This site asks a binder to cover exposed hydrophobic side chains while satisfying the charged ones beside them, on a surface that runs from helices into a loop. The target is a helix-turn-helix transcriptional regulator from Streptosporangiaceae, and the binder is a nanobody. All structures and outcomes here come from computation, with no affinity ever measured.

Target sequence: MSTAKAVDVLDRALDGYEQIGALSDAARVRARLRALGVRRRHWNQPQRPTSGWESLTDTERAVAGLIARGMTNRQIAQRMFLSPHTVSTHLRRMFGKLDIASRTELARIVAEKCPELVKGG

Starting nanobody: QVQLQESGGGLVQAGGSLRLSCAASGNTSRIYGMGWYRQAPGKERELVASITSSGSIYYADSVKGRFTISRDNAKNTVYLQMNSLKPEDTAVYYCAAVLLSPSGSGRTFIEVENYWGQGTQVTVSS

A model of the two together, with the target as the first chain:
């Protein structure tokens, strides 16, 4: 496999890991990319917004999607390998990031941002 | 796609131990977490223990101090060491993997995909 092809495969893997919050796997891929000579400025500096939908982590967006589908905190916790307390913490953080106060408001935002989460829509 | 291969179930006397194994194959690089669920007859399936790719570990209160989950990253395998087994631990134990996948156009949302093993019976006799 050529170096350019290896970098492309690793970049796609890195994007996937970062999107889902797989921090140790992302760090391992970054180390591999650095060994191949790849440097990205954003690896050392914050590039993510601090509020709004775009500030949500992939885990938070996953939780938000399950909320919009009507799942309880307990159901989400079981589906995502989290404690119910951790789900509540994610919700509190999302409410702050989106400047909202309820699950109903969250579900409405998700339906507008991600129509594919509502089947048929 | 991920396939899960479970092993290690069986019959054991109360107070005994079993070790369950679950090897993942396929597109394992996108696994967010792996874990063990159990379901006794007439009861809801419950998460028993899990480990995420970041190393976060969860245990149900009913198994804390008795069960230990671990992962061998090189083999894409998780283990559940079950000590001090009780008759109430009798259930079908399912290995599961959770993948978080970007979905739809524009990368605006994340799908949660669950993959399951076929289950292995654990029976704890008095």
């Amino acid at each position: 496999m050529s170096t350019a092809k290896a970098v492309d495969v690793l970049d796609r893997a890195l994007d996937g890991y970062e999107q889902i919050g797989a921090l140790s796997d992302a760090a391992r891929v970054r180390a591999r990319l650095r060994a191949l000579g790849v440097r990205r400025r954003h690896w050392n500096q914050p590039q993510r917004p601090t509020s709004g939908w775009e500030s949500l982590t992939d885990t938070e967006r996953a939780v938000a999607g399950l909320i919009a589908r009507g799942m309880t905190n307990r159901q989400i916790a079981q589906r995502m390998f989290l404690s119910p307390h951790t789900v509540s913490t994610h919700l509190r953080r999302m409410f702050g990031k989106l400047d909202i106060a309820s699950r109903t408001e969250l579900a409405r935002i998700v339906a507008e941002k991600c129509p594919e989460l509502v089947k048929g829509g | 796609q991920v396939q899960l291969q479970e092993s290690g179930g069986g019959l054991v006397q109360a107070g005994g131990s079993l070790r369950l194994s679950c090897a993942a194959s396929g597109n394992t690089s996108r696994i967010y977490g792996m874990g063990w669920y159990r379901q006794a007859p007439g009861k809801e399936r419950e998460l028993v223990a899990s480990i995420t790719s970041s190393g976060s570990i969860y245990y149900a209160d009913s198994v804390k101090g008795r069960f230990t989950i671990s992962r061998d990253n090189a083999k894409n395998t998780v283990y559940l060491q079950m000590n001090s087994l009780k008759p109430e631990d009798t259930a079908v134990y399912y290995c599961a993997a959770v993948l978080l996948s970007p979905s739809g156009s524009g990368r605006t949302f994340i799908e949660v995909e669950n993959y399951w093993g076929q289950g292995t019976q654990v029976t704890v006799s008095s």

Numbering is sequential along each chain, with no antibody scheme. In the starting model, the nanobody's CDR3 lies along the target helices, while framework, CDR2 and CDR3 residues gather around target F81.

## Round 1: T52→I

T52→I in CDR2 leaves the modelled interaction about the same. The threonine has no stable contact, and isoleucine only grazes target M80, F81 and L82, probably burying too little surface to matter. The starting design stays in place.

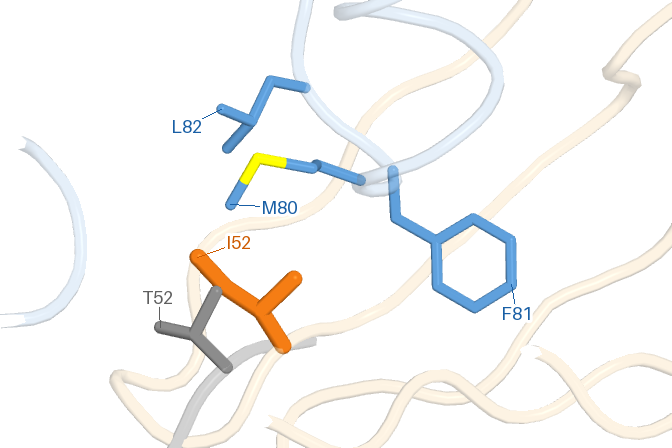
T52→I beside target M80, F81 and L82, with the old side chain gray, the new one orange and target residues blue. Each close-up shows one of several predicted models, with close polar atoms joined by dashes; some don't hold up in repeat predictions, and the text doesn't count them.

## Round 2: S29→M, G104→N, E111→I

Together, S29→M, G104→N and E111→I give a predicted loss and are dropped. In CDR3, E111 forms a salt bridge with target R69, which isoleucine cannot replace. CDR1's new M29 merely brushes target A13 and Y17, and binder position 104 has no lasting contact either way. The missing charge pair is the likeliest cause, though it is not tested alone.

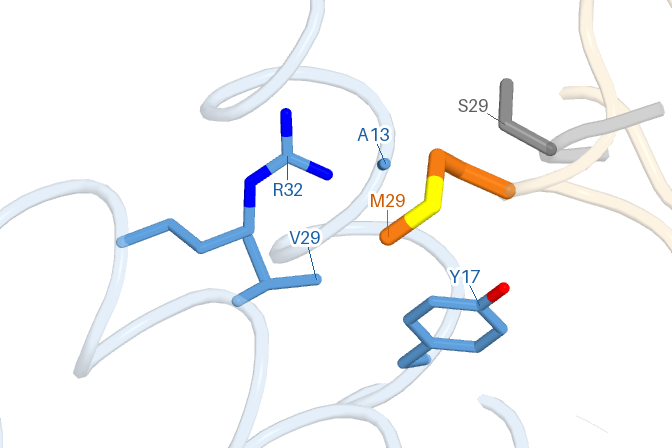
S29→M with target A13, Y17, V29 and R32.

## Round 3: T52→I, Y58→Q, G104→R

With T52→I, Y58→Q and G104→R, the modelled interaction gets stronger, and all three carry forward. In CDR2, Y58 rests against target S83, whereas the flexible glutamine hydrogen-bonds to the backbone of target F81 and touches L82. Binder I52 now packs against F81, while R104 finds no steady partner.

Elsewhere, binder Y37 and S50 lose their hydrogen bonds to the target backbone, and binder A96 leaves F81. Since T52→I does little alone, a rearranged grip involving Q58 is plausible, but the credit cannot be divided.

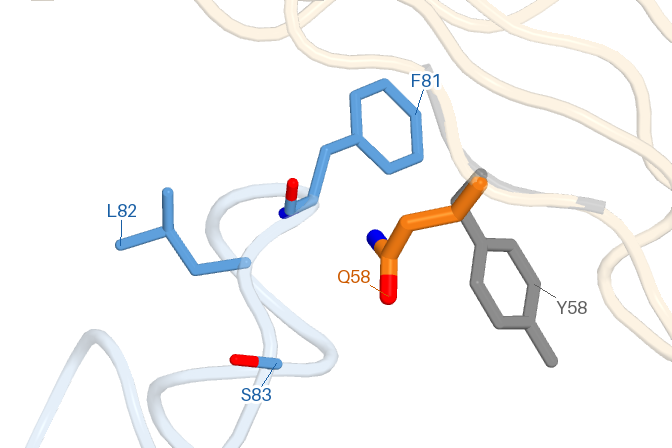
Y58→Q near target F81, L82 and S83, with the old binder laid onto the new pose.

## Round 4: Y32→L, S50→M, V98→E

A large predicted loss follows Y32→L, S50→M and V98→E, so none is kept. In the best design so far, CDR1's Y32 lies against target M80 and L82, binder S50 against F81, and binder V98 against M80 and F81. The variant cannot be placed reliably, so its contacts are unknown. Burying a glutamate among these hydrophobic groups would be costly, and methionine may crowd F81.

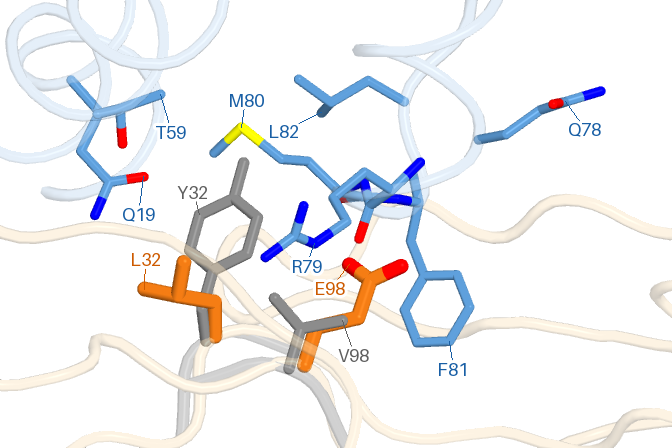
Y32→L and V98→E overlaid on the earlier design's pose, near target T59, M80, F81 and L82.

## Round 5: Q58→Y, R107→D, N114→E

Q58→Y, R107→D and N114→E make the modelled interaction much weaker and are discarded. The tyrosine returns to target S83, giving up glutamine's bond to the F81 backbone. In CDR3, D107 keeps the main-chain hydrogen bond to target R61, and E114 trades asparagine's hydrogen bonds with target R79 for a salt bridge and packing.

Binder Y32 and Y37 even gain bonds to the target backbone, so the contacts alone do not explain the size of the loss. Repulsion between binder D107 and target D58 is one possibility.

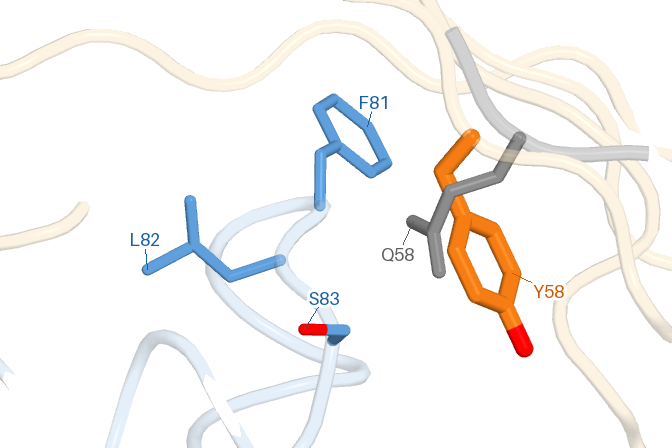
Q58→Y beside target F81, L82 and S83.

## Round 6: V98→M, V112→D, N114→D

The CDR3 mutations V98→M, V112→D and N114→D produce a large predicted loss and are not adopted. No trustworthy pose emerges. Beforehand, binder V112 nestles among target A62, L66, R79 and M80, where an aspartate would probably shed water for little return. Methionine may also fit poorly where V98 meets target M80 and F81. Any effect of altering binder N114's bonds to R79 is obscured by these changes.

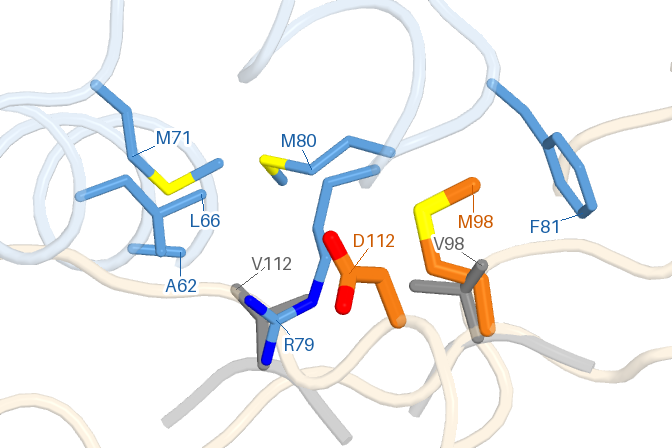
V112→D and V98→M laid onto the earlier design's pose, with target A62, L66, R79, M80 and F81.

## Round 7: G33→L, G35→S, T108→I

The modelled interaction weakens sharply with G33→L, G35→S and T108→I, and the best design so far stands. Both CDR1 glycines lightly touch target F81, so added side chains may take up room the ring needs. Binder T108 sits against target W53 and K113, where isoleucine adds bulk and removes a hydroxyl. Without a dependable pose for the variant, crowding remains an inference.

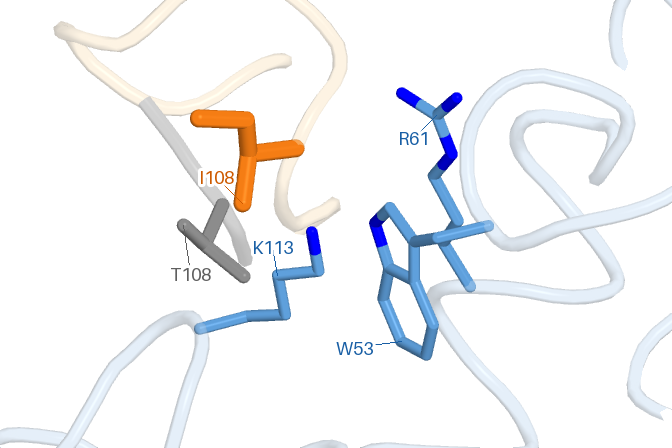
T108→I with target W53, R61 and K113.

## Round 8: Y32→F

Y32→F alone brings a predicted gain and joins the best design so far. The ring keeps its packing against target M80 and L82 and now reaches T59 too. Only a hydroxyl has been removed, which suggests that a fully nonpolar ring settles better into this patch.

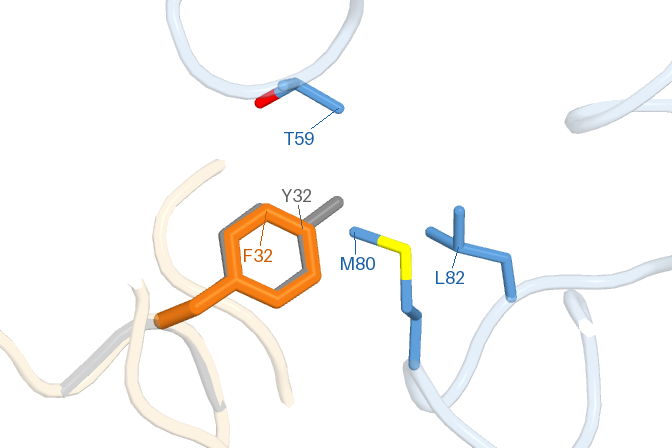
Y32→F near target T59, M80 and L82, with the old binder superimposed on the new pose.

## Round 9: G35→H, S105→A, R107→D

Combining G35→H, S105→A and R107→D causes a large predicted loss, and the set is dropped. The variant's placement is uncertain. Histidine puts a whole ring where glycine skims target F81, alanine replaces a serine that grazes target C114 and E116, and aspartate reverses the charge of a residue whose backbone bonds to target R61. Binder positions 35 and 107 have both figured in earlier losses, but never alone.

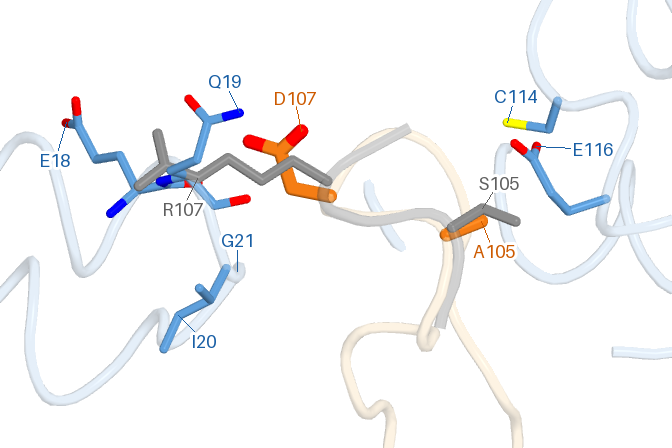
R107→D and S105→A, with target residues including E18, Q19, C114 and E116.

## Round 10: F32→M

After F32→M, the modelled interaction is far weaker, so phenylalanine stays. Its ring contacts target T59, M80 and L82, and methionine holds none of them steadily. Hydrophobicity alone seems insufficient here: a flexible chain does not reproduce the broad, rigid face of a ring.

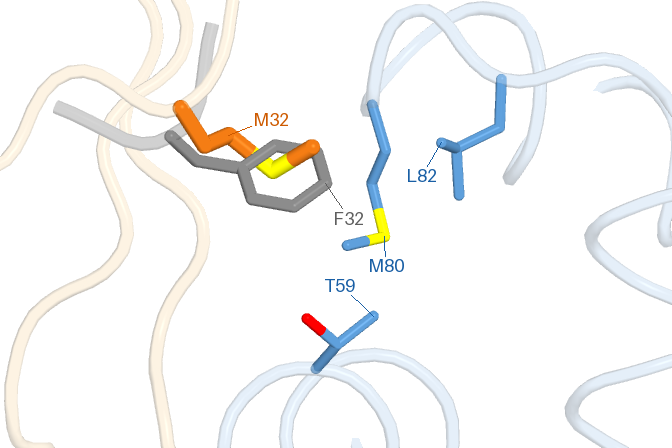
F32→M beside target T59, M80 and L82.

## Round 11: T108→S

T108→S makes no appreciable predicted difference and is not carried forward. Serine retains the main-chain hydrogen bond to target W53 but loses threonine's packing against target W53 and K113. That packing, and the methyl group behind it, apparently contribute little.

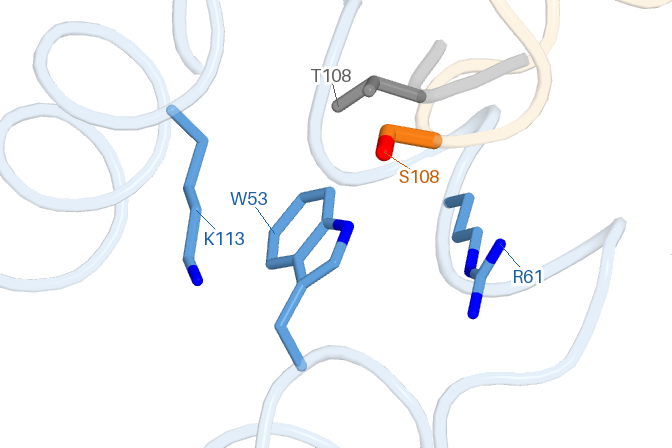
T108→S near target W53, R61 and K113.

## Round 12: F109→V, I110→L, N114→D

F109→V, I110→L and N114→D strengthen the modelled interaction, making this the best design so far. Binder F109 touches target L117, and the smaller valine reaches target C114 as well. Binder L110 keeps isoleucine's contacts with target D58, R61 and A62 and adds a backbone-to-backbone hydrogen bond with R61. Binder D114 replaces neutral hydrogen bonds to target R79 with a salt bridge.

The rest of CDR3 adjusts. Its L100 meets target A62, R107 pairs with target D58, and T108 touches target C114, while V98 loses target M80 and V112 loses A62. The loop seems to seat better overall, though no single mutation can claim the gain. N114→D is evidently tolerated here, which points suspicion in round 6 toward the valine replacements.

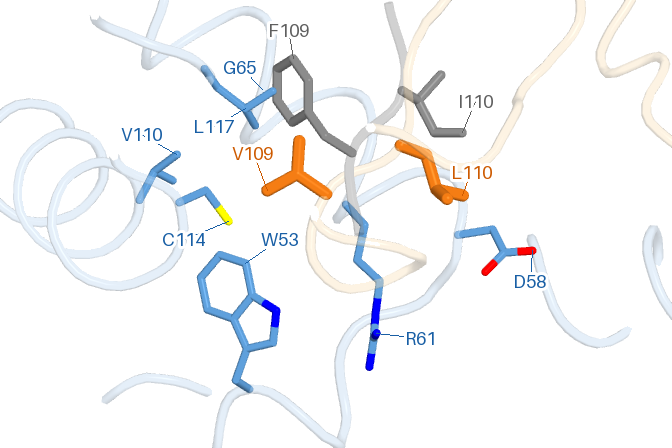
F109→V and I110→L among target D58, R61, C114 and L117.

## Round 13: V98→W

V98→W leads to a large predicted loss and is rejected. Valine, near the base of CDR3, sits directly against target F81. With tryptophan no reliable complex is found, plausibly because the indole claims space that F81 needs.

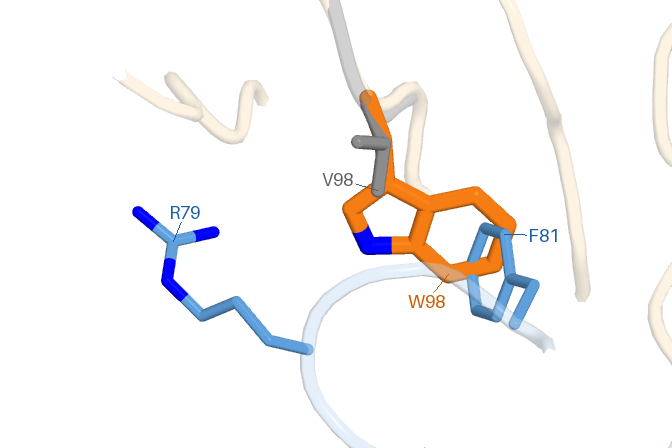
V98→W placed on the earlier design's pose, beside target R79 and F81.

## Round 14: F32→H, S50→Y, L100→N

The modelled interaction gets much weaker with F32→H, S50→Y and L100→N, and none is retained. There is no convincing pose to inspect. Histidine makes the ring facing target T59, M80 and L82 polar, tyrosine adds bulk beside target F81, and asparagine removes a leucine that lies against target D58 and A62. Any of these could contribute.

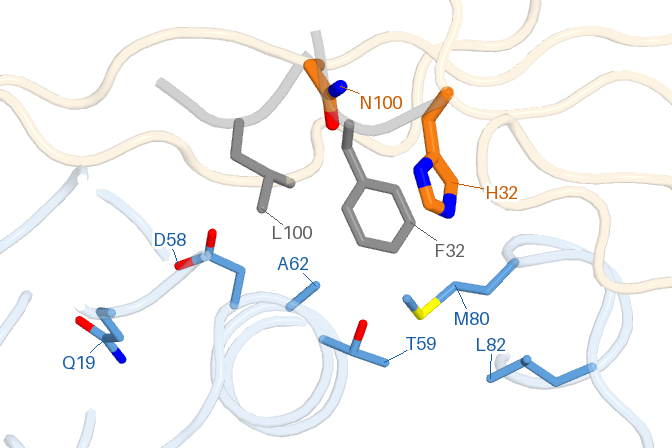
F32→H and L100→N with target D58, T59, A62, M80 and L82.

## Round 15: L110→F

L110→F yields a predicted loss, so leucine remains. Phenylalanine touches the same target residues, D58, R61 and A62, and preserves the backbone bond with R61. Elsewhere, binder S105 loses contact with target C114. The larger ring may nudge the loop, but the contacts offer only a thin explanation.

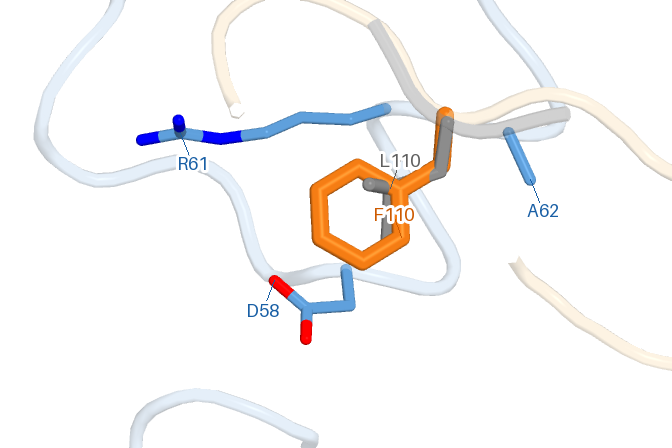
L110→F beside target D58, R61 and A62.

## Round 16: F32→Y, L110→I, D114→N

The reversions F32→Y, L110→I and D114→N weaken the modelled interaction and are set aside. Tyrosine loses target L82, isoleucine loses the backbone bond with target R61, and asparagine exchanges the salt bridge to target R79 for hydrogen bonds. Binder L100 also leaves target A62. This agrees with rounds 8 and 12, although the tyrosine alone could account for the direction.

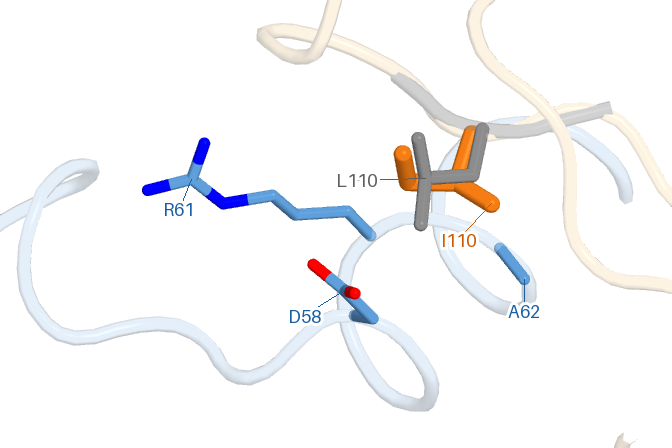
L110→I with target D58, R61 and A62.

## Round 17: V98→L

With V98→L the predicted loss is large, and valine is kept. Valine packs against target F81, whereas the leucine variant has no credible placement. Leucine is similarly nonpolar and only one carbon larger, so this position appears sensitive to size and branching.

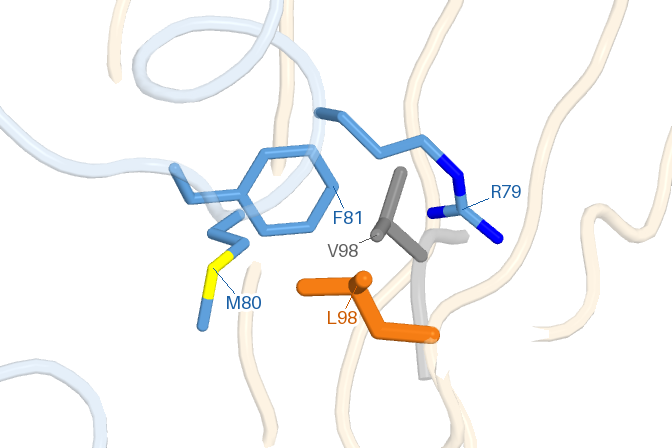
V98→L overlaid on the earlier design's pose, near target R79, M80 and F81.

## What the predictions favor

The best design overall comes from round 12 and carries Y32→F, T52→I, Y58→Q, G104→R, F109→V, I110→L and N114→D. Its interface is confidently modelled, with a large predicted gain over the start.

Final nanobody: QVQLQESGGGLVQAGGSLRLSCAASGNTSRIFGMGWYRQAPGKERELVASIISSGSIQYADSVKGRFTISRDNAKNTVYLQMNSLKPEDTAVYYCAAVLLSPSRSGRTVLEVEDYWGQGTQVTVSS

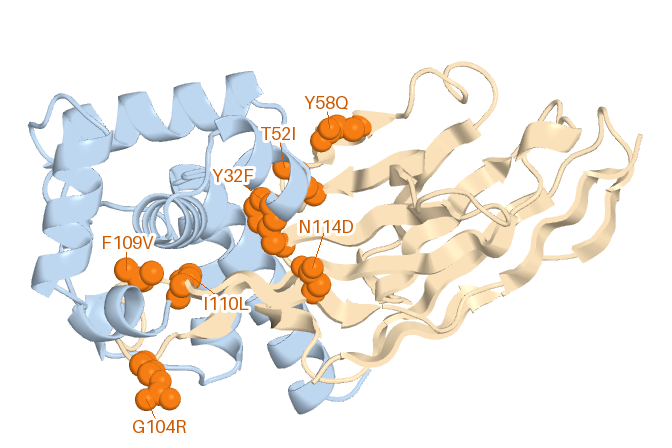
The whole final complex, with the target pale blue, the binder pale orange and side chains that differ from the start as orange spheres.

The predictions favor a snug pocket for target F81, lined by binder Y37, L47, S50, I52 and V98, with Q58 bonding to the target backbone. Next to it, phenylalanine at binder position 32 covers target T59, M80 and L82. The preferences for F32 and V98 are especially well supported, because single mutations test them.

Along the helices, the models favor aliphatic side chains at binder positions 100, 109, 110 and 112, held by main-chain hydrogen bonds from CDR3. Complementary charges flank them: binder R107 with target D58, binder E111 with target R69, and binder D114 with target R79. Most of this evidence comes from grouped mutations and is less certain.

The predictions argue against enlarging binder V98, replacing F32 with a flexible or more polar residue, and putting phenylalanine at 110. More tentatively, avoid adding bulk at binder G33, G35 or S50, placing acids at 98 or 112, and removing the charges that pair with the target.